# A nanobody interface with a putative quinol monooxygenase from Flavobacterium

## The starting complex

The starting design was a 113-residue nanobody (VHH) directed at a putative quinol monooxygenase from Flavobacterium. The target sequence may represent one domain of that protein.

Target: MITVTGTFTVKKNKIEEFQTGTLELQNASLNTDKGCIEYKFHQQQDAPENFFVYEIWDEMASLELHGASQHFNKFSKLLEGNLDKELDIRIYNTI

Starting nanobody: DVQLQASGGGSVQAGGSLRLSCVASQNIDDNWVLGWYRQVPGSQRERVALILPWAILYAGSVEGRFTISRDNAKNSIYLQMNNLKPEDSAVYYCRAVKSEIYWGQGTQVTVSS

Folding the sequences together gives this model.
């Protein structure tokens, strides 16, 4: 099993758009992506421009197919030009 | 159906460089997930480098030495390998993902001490 974490900081005037976009990505991933076990976005309590995503996949191939999906593409276009800090993604083998 | 043709392998001394190329038979765009994997006899294929639409990931053993890139106009994926070590010797496979997973045929890289 593979665990993925992602953190990103959005422009403050884009917070509501990202709240909607992250929930759309989360729901599409859970409902349509084979091998998606967990997919959950979070916002930092005292800095809502900061988002965190926690994902669990059955195997690496499932994560790659997710990355090529239409719902991921839509979200990736939302990211372009709207981040204040570099995106940080980490991939772990689940113990 | 997508065909991937990998090339650019060969023999090189430790510390040397090689550039691998992979040409796709169909147009690839930014929506494709692209990568390079490698395999030594008796082991499973391991990920070397991966291009996601907004991130590039490297195996820890190659970070700082290898660079994956793409040229959509040429339907090509590249792996620049610098400061090669004997443990980098393997068959290297390109991989492309959209609705399905496609593999190249592989190209042999041999690094001598």
């Amino acid at each position: 099993m593979i665990t993925v974490t992602g953190t990103f900081t959005v422009k403050k005037n884009k917070i509501e758009e990202f709240q909607t976009g992250t929930l759309e990505l989360q729901n599409a991933s859970l409902n349509t992506d084979k091998g998606c076990i967990e997919y959950k976005f979070h916002q930092q309590q005292d800095a809502p421009e900061n988002f965190f995503v926690y994902e669990i996949w059955d195997e690496m191939a499932s994560l790659e197919l997710h990355g090529a999906s239409q719902h991921f593409n839509k979200f990736s276009k939302l990211l372009e030009g709207n981040l204040d800090k570099e995106l940080d993604i980490r991939i772990y083998n689940t113990i | 159906d997508v065909q991937l043709q990998a090339s650019g392998g060969g023999s090189v001394q430790a510390g040397g460089s090689l550039r691998l190329s992979c040409v796709a038979s169909q147009n690839i765009d930014d929506n494709w997930v692209l990568g390079w994997y490698r395999q030594v006899p008796g082991s499973q294929r391991e990920r070397v480098a991966l291009i996601l639409p907004w991130a590039i990931l490297y195996a820890g053993s190659v970070e700082g030495r290898f660079t994956i890139s793409r040229d959509n106009a040429k339907n090509s994926i590249y792996l620049q390998m610098n400061n090669l070590k004997p443990e980098d010797s393997a068959v290297y496979y390109c991989r492309a993902v959209k609705s399905e997973i496609y593999w190249g045929q592989g190209t042999q890289v041999t690094v001598s001490s």

All structures and effects on binding were computed, and none was measured. Numbering runs sequentially along each chain rather than by an antibody scheme.

The nanobody sat mainly on a helical surface. Target E64 formed a salt bridge with binder R95 in CDR3 and a hydrogen bond with framework Y37, while binder V33 and L50 packed against it. CDR1 also reached target G67, A68 and N73, CDR3 covered target L65, and framework R47 touched target M60. CDR2 lay against target F72 and extended to the strand residue I89.

Each mutant was made from, and compared with, the template, meaning the best design up to that point. All mutations were in the nanobody.

## CDR2 and the neighboring helix and strands

P53H replaced a CDR2 proline that rested on target F72. Predicted affinity rose, and the mutant became the template. The histidine packed against target F72, N73 and S76, and formed hydrogen bonds to S76 and the backbone of G67. Binder L57 also reached target I89, while R47 left target M60. A ring able to both pack and hydrogen-bond probably suited this partly polar surface, although its hydrogen bonds came and went in later models.

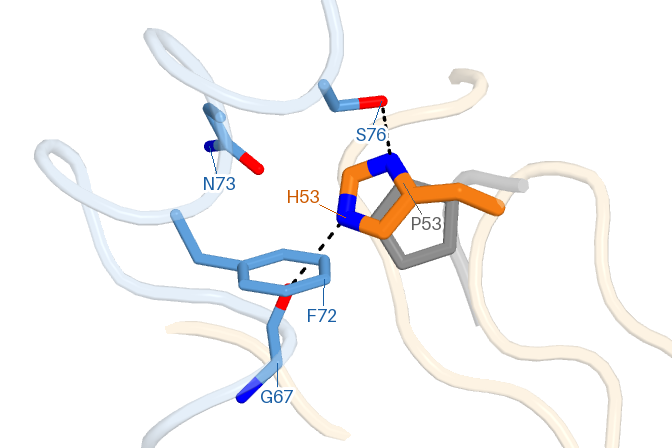
P53H beside target G67, F72, N73 and S76, with the old side chain in gray, the new one in orange and target residues in blue. Here and below, any dashes link polar atoms that lie close in one sampled model; the text follows the consensus of the predictions, so the two can differ.

W54L shrank the next residue, which by then lay against target L79 and L87. This mutant ranked higher and was carried forward. The leucine kept the contact with target L79 and touched E80 in place of L87. A smaller hydrophobic side chain may have fitted the end of the helix more easily than the indole.

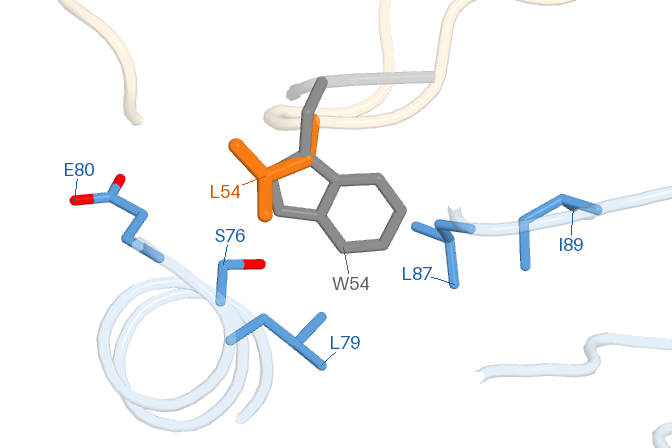
W54L with target S76, L79, E80, L87 and I89.

L57Q put an amide in place of a leucine that contacted target I89 and I91. The mutant was predicted to bind far worse and was dropped. The glutamine still touched target I91 and formed a hydrogen bond to the I89 backbone, but binder L54 lost target E80. The new bond apparently did not repay the cost of placing a polar group against hydrophobic strand residues.

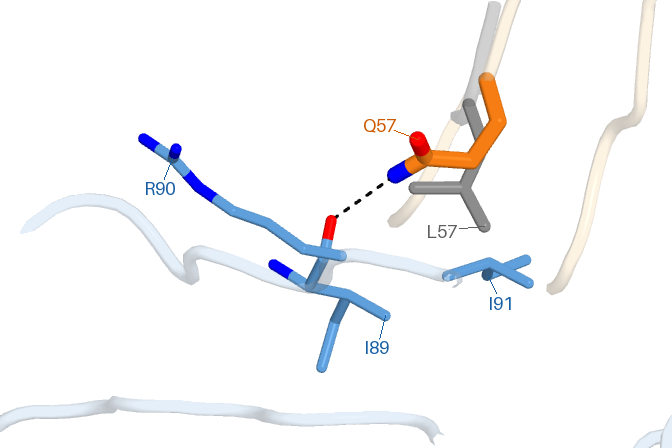
L57Q with target I89, R90 and I91.

L57P replaced the same leucine, on target I89 and I91, with proline. Predicted affinity increased, so the template became P53H+W54L+L57P. The proline packed only on target I91, which binder R47 now reached as well. It likely kept the site nonpolar while restricting the backbone to a suitable shape.

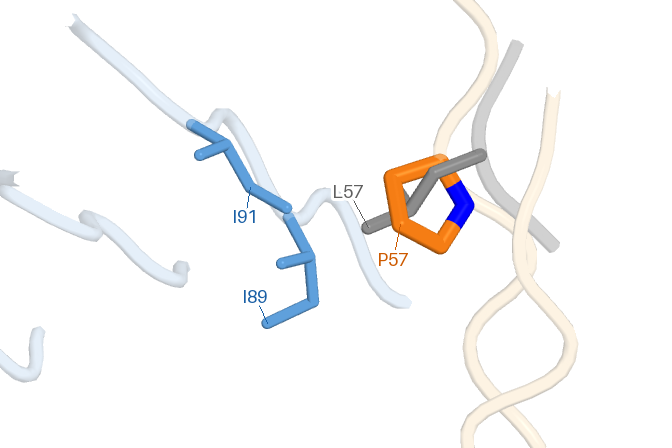
L57P with target I89 and I91.

H53V exchanged the histidine, whose steady contact in this template was target S76, for a small branched residue. The mutant ranked lower and was not kept. The valine touched target F72 and S76, and binder A55 gained target L87. The added hydrophobic contact seemingly could not substitute for the histidine's flat shape or polar atoms.

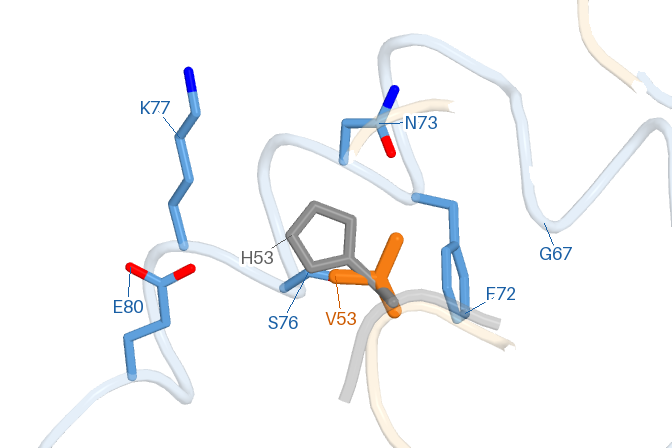
H53V with target G67, F72, N73, S76, K77 and E80.

## CDR3 and CDR2 along the helical face and strand edge

I101V shortened a CDR3 residue that lay on target A61. Predicted affinity was essentially unchanged, and the template stayed as it was. The valine only grazed target A61. Elsewhere, binder H53 regained target G67, F72 and N73, while N31 lost its packing on N73. The contact with A61 appeared to contribute little.

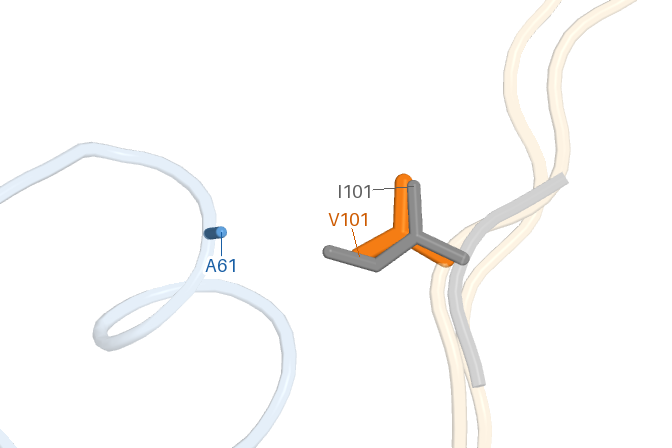
I101V with target A61.

A55Y enlarged the CDR2 alanine that sat against target I89. Predicted affinity fell sharply, and the mutation was discarded. The tyrosine packed on target I89 and hydrogen-bonded to its backbone, and binder H53 gained contacts, but R47 lost target I91. The large ring may have disturbed the fit of CDR2 against the strand, though the contacts alone did not explain so large a drop.

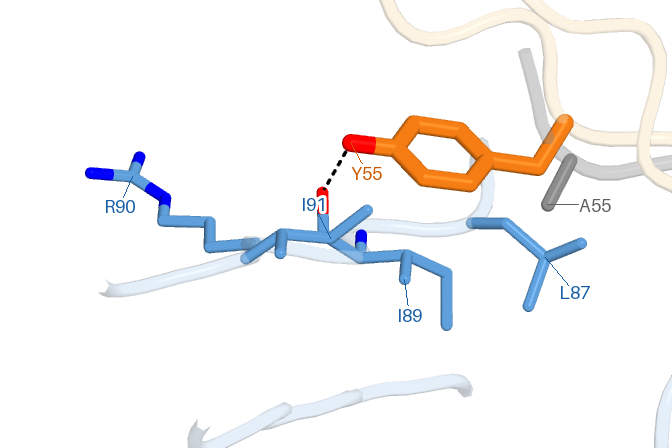
A55Y with target L87, I89, R90 and I91.

H53I placed isoleucine at the histidine's site against target S76. This mutant ranked far below the template and was set aside. Like valine, the isoleucine touched target F72 and S76, and binder A55 reached target L87. Binder N31 also lost its packing on target N73. Together, the two substitutions suggested that β-branched, purely hydrophobic side chains fitted this position poorly.

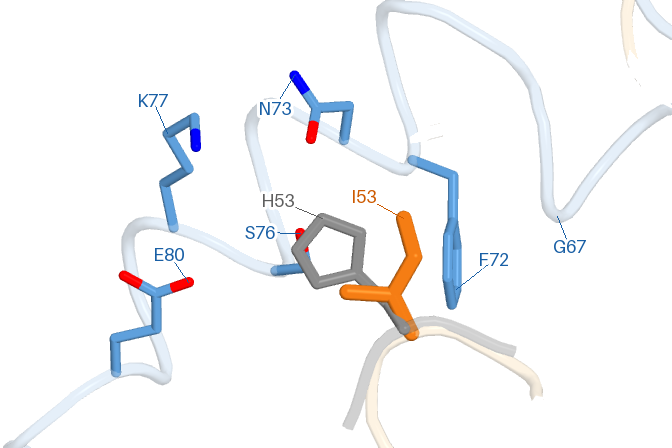
H53I with target G67, F72, N73, S76, K77 and E80.

V97Y introduced an aromatic ring where a CDR3 valine met target E64 and L65. The mutant was predicted to bind much worse, so the valine was retained. The tyrosine kept both contacts and added target A68. However, binder L50 and R95 lost their packing on target E64, I101 left target A61, and binder D30 came close to the like charge of target E80. The extra bulk probably shifted the nanobody on the helix.

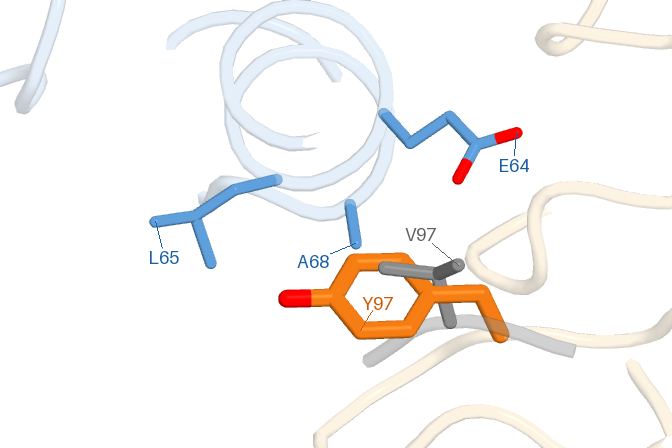
V97Y with target E64, L65 and A68.

K98Y altered a CDR3 lysine that only brushed target L65 and A68. The ranking hardly moved, and the mutation was not adopted. The tyrosine stayed just as loosely associated with those residues, suggesting that the side chain lay at the rim of the interface.

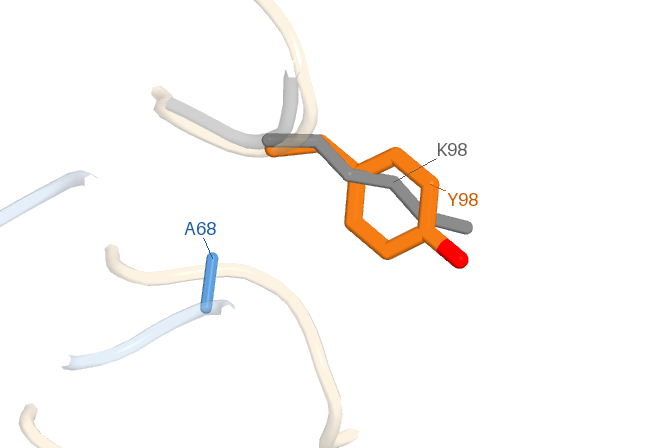
K98Y with target A68.

## Contacts around target L79, E64 and N73

L54E placed a negative charge on the CDR2 residue that contacted target L79 and E80. A steep fall in predicted affinity ruled this mutant out. The glutamate had no stable contact with the target, and the interface rearranged. Binder L52 and I56 moved onto target F72, with I56 also reaching L79, while binder L50, A55 and P57 lost target E64, I89 and I91, respectively. A carboxylate was probably unfavorable both against hydrophobic L79 and beside acidic E80.

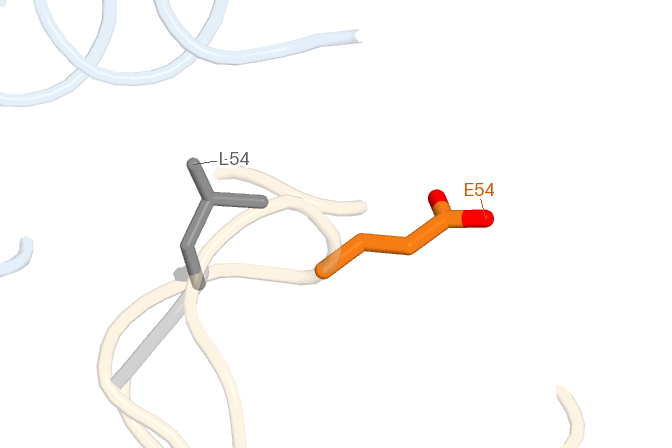
L54E with the old binder laid onto the new pose, where no target residue is close enough to be drawn.

R95K swapped the arginine that packed and formed a salt bridge with target E64 for another basic residue. The mutant ranked about level with the template, which was kept. The lysine preserved both interactions, so either positive side chain appeared able to serve.

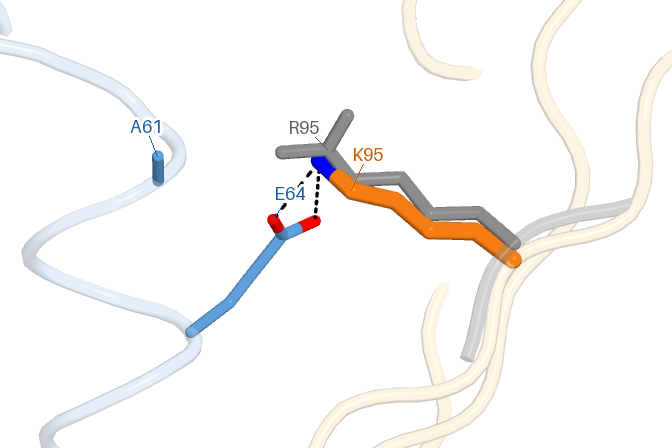
R95K with target A61 and E64.

L54I replaced the leucine on target L79 and E80 with its isomer. Predicted affinity held steady, and the leucine stayed. The isoleucine contacted target L79 and L87, while binder L52 gained target F72 and P57 gained target I89. Medium size and hydrophobicity seemed to matter more here than exact branching.

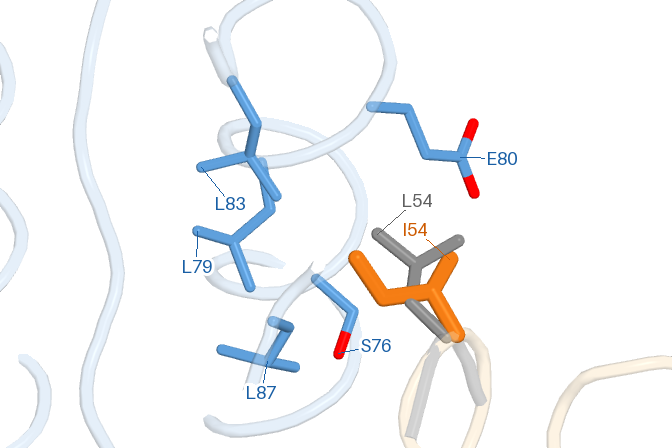
L54I with target S76, L79, E80, L83 and L87.

N31K changed the CDR1 asparagine that packed against and hydrogen-bonded to target N73. The mutant was predicted to bind about as well as the template and did not replace it. The lysine only skimmed target G67, A68 and N73, while binder H53 picked up a hydrogen bond to the G67 backbone and packing on F72 and N73. The asparagine's bond was either of little value or offset by these histidine contacts.

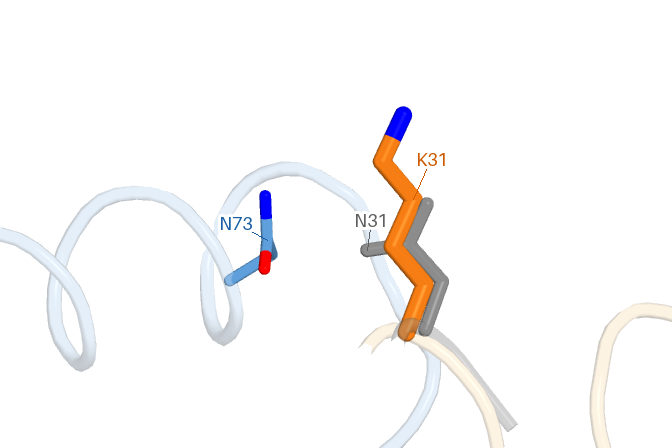
N31K with target N73.

## The CDR3 tip and the CDR2 strand contact

S99L made a CDR3 serine at the fringe of target L65 larger and hydrophobic. The ranking was much the same, and the template was unchanged. The leucine remained in marginal contact with target L65, probably too far out to bury useful surface.

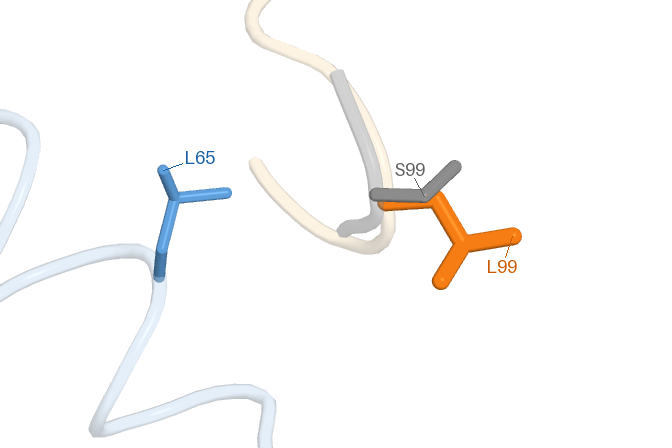
S99L with target L65.

A55G removed the methyl group that rested on target I89. Predicted affinity fell, so the alanine was kept. The glycine made only glancing contact with target L87 and I89, although binder P57 reached I89 and H53 hydrogen-bonded to target N73. Lost packing or a more flexible loop could account for the decline. Alongside A55Y, this pointed to a site suited to a small side chain.

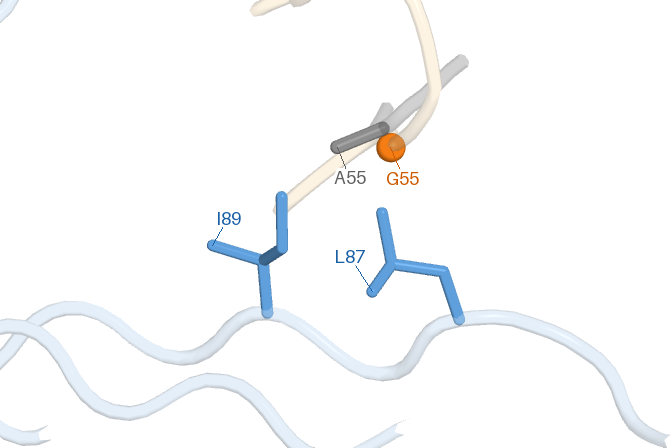
A55G with target L87 and I89.

S99E added a charge at the serine that lightly touched target L65. This made no appreciable difference to predicted affinity and was not carried forward. The glutamate also stayed on the fringe of target L65, consistent with a largely exposed position.

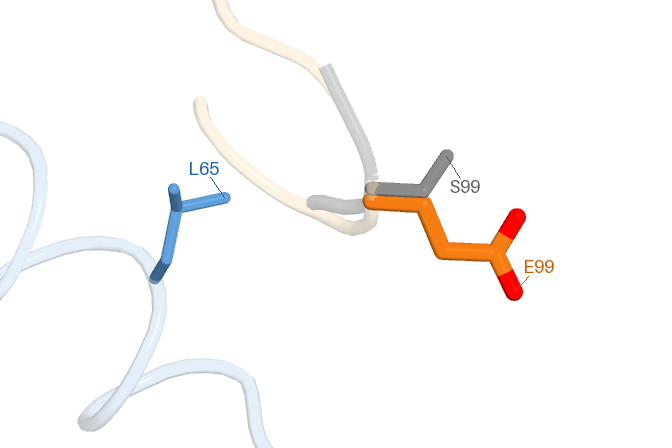
S99E with target L65.

K98R replaced the lysine bordering target L65 and A68 with arginine. The mutant ranked alongside the template without displacing it. The arginine formed a hydrogen bond to the backbone of target A68, but such a bond at the rim may gain little over hydrogen bonding with water.

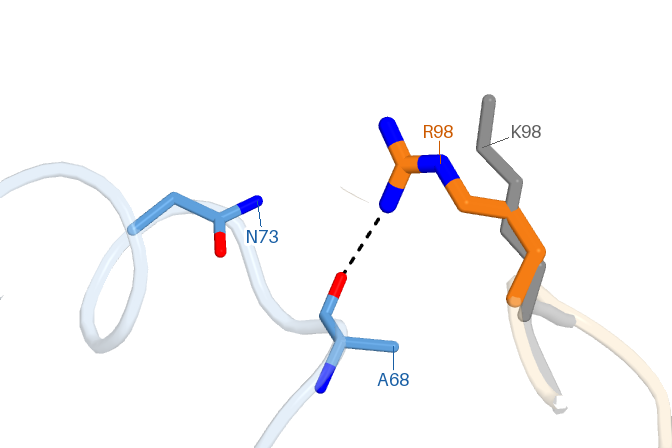
K98R with target A68 and N73.

## The resulting design and the target's preferences

The best design was P53H+W54L+L57P, with all its mutations in CDR2. It ranked far higher than the starting nanobody, and its interface was predicted with confidence.

Best design: DVQLQASGGGSVQAGGSLRLSCVASQNIDDNWVLGWYRQVPGSQRERVALILHLAIPYAGSVEGRFTISRDNAKNSIYLQMNNLKPEDSAVYYCRAVKSEIYWGQGTQVTVSS

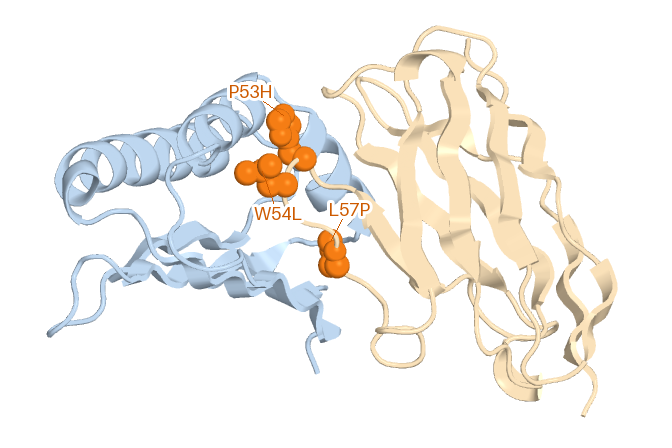
The whole final complex, with the target in pale blue, the binder in pale orange and side chains that differ from the start as orange spheres.

The predictions favored an interface held at the helix around target E64 and along the surface from target S76 and L79 to I89 and I91. Around E64, the binder kept a positive residue at position 95, either arginine or lysine, and did better with compact valine than with tyrosine at 97. Binder V33, Y37 and L50 also contacted E64, but were never varied.

In CDR2, the models preferred histidine at 53 near target S76, a medium aliphatic residue at 54 against target L79, alanine at 55 against target I89, and proline at 57 against target I91. They disfavored valine or isoleucine at 53, glutamate at 54, tyrosine or glycine at 55, and glutamine at 57. Binder positions 31, 98, 99 and 101 tolerated the substitutions tried without a predicted gain. Overall, the predictions favored side chains matched to each site in size and polarity, and an added hydrogen bond or contact was not enough by itself to raise a design's rank.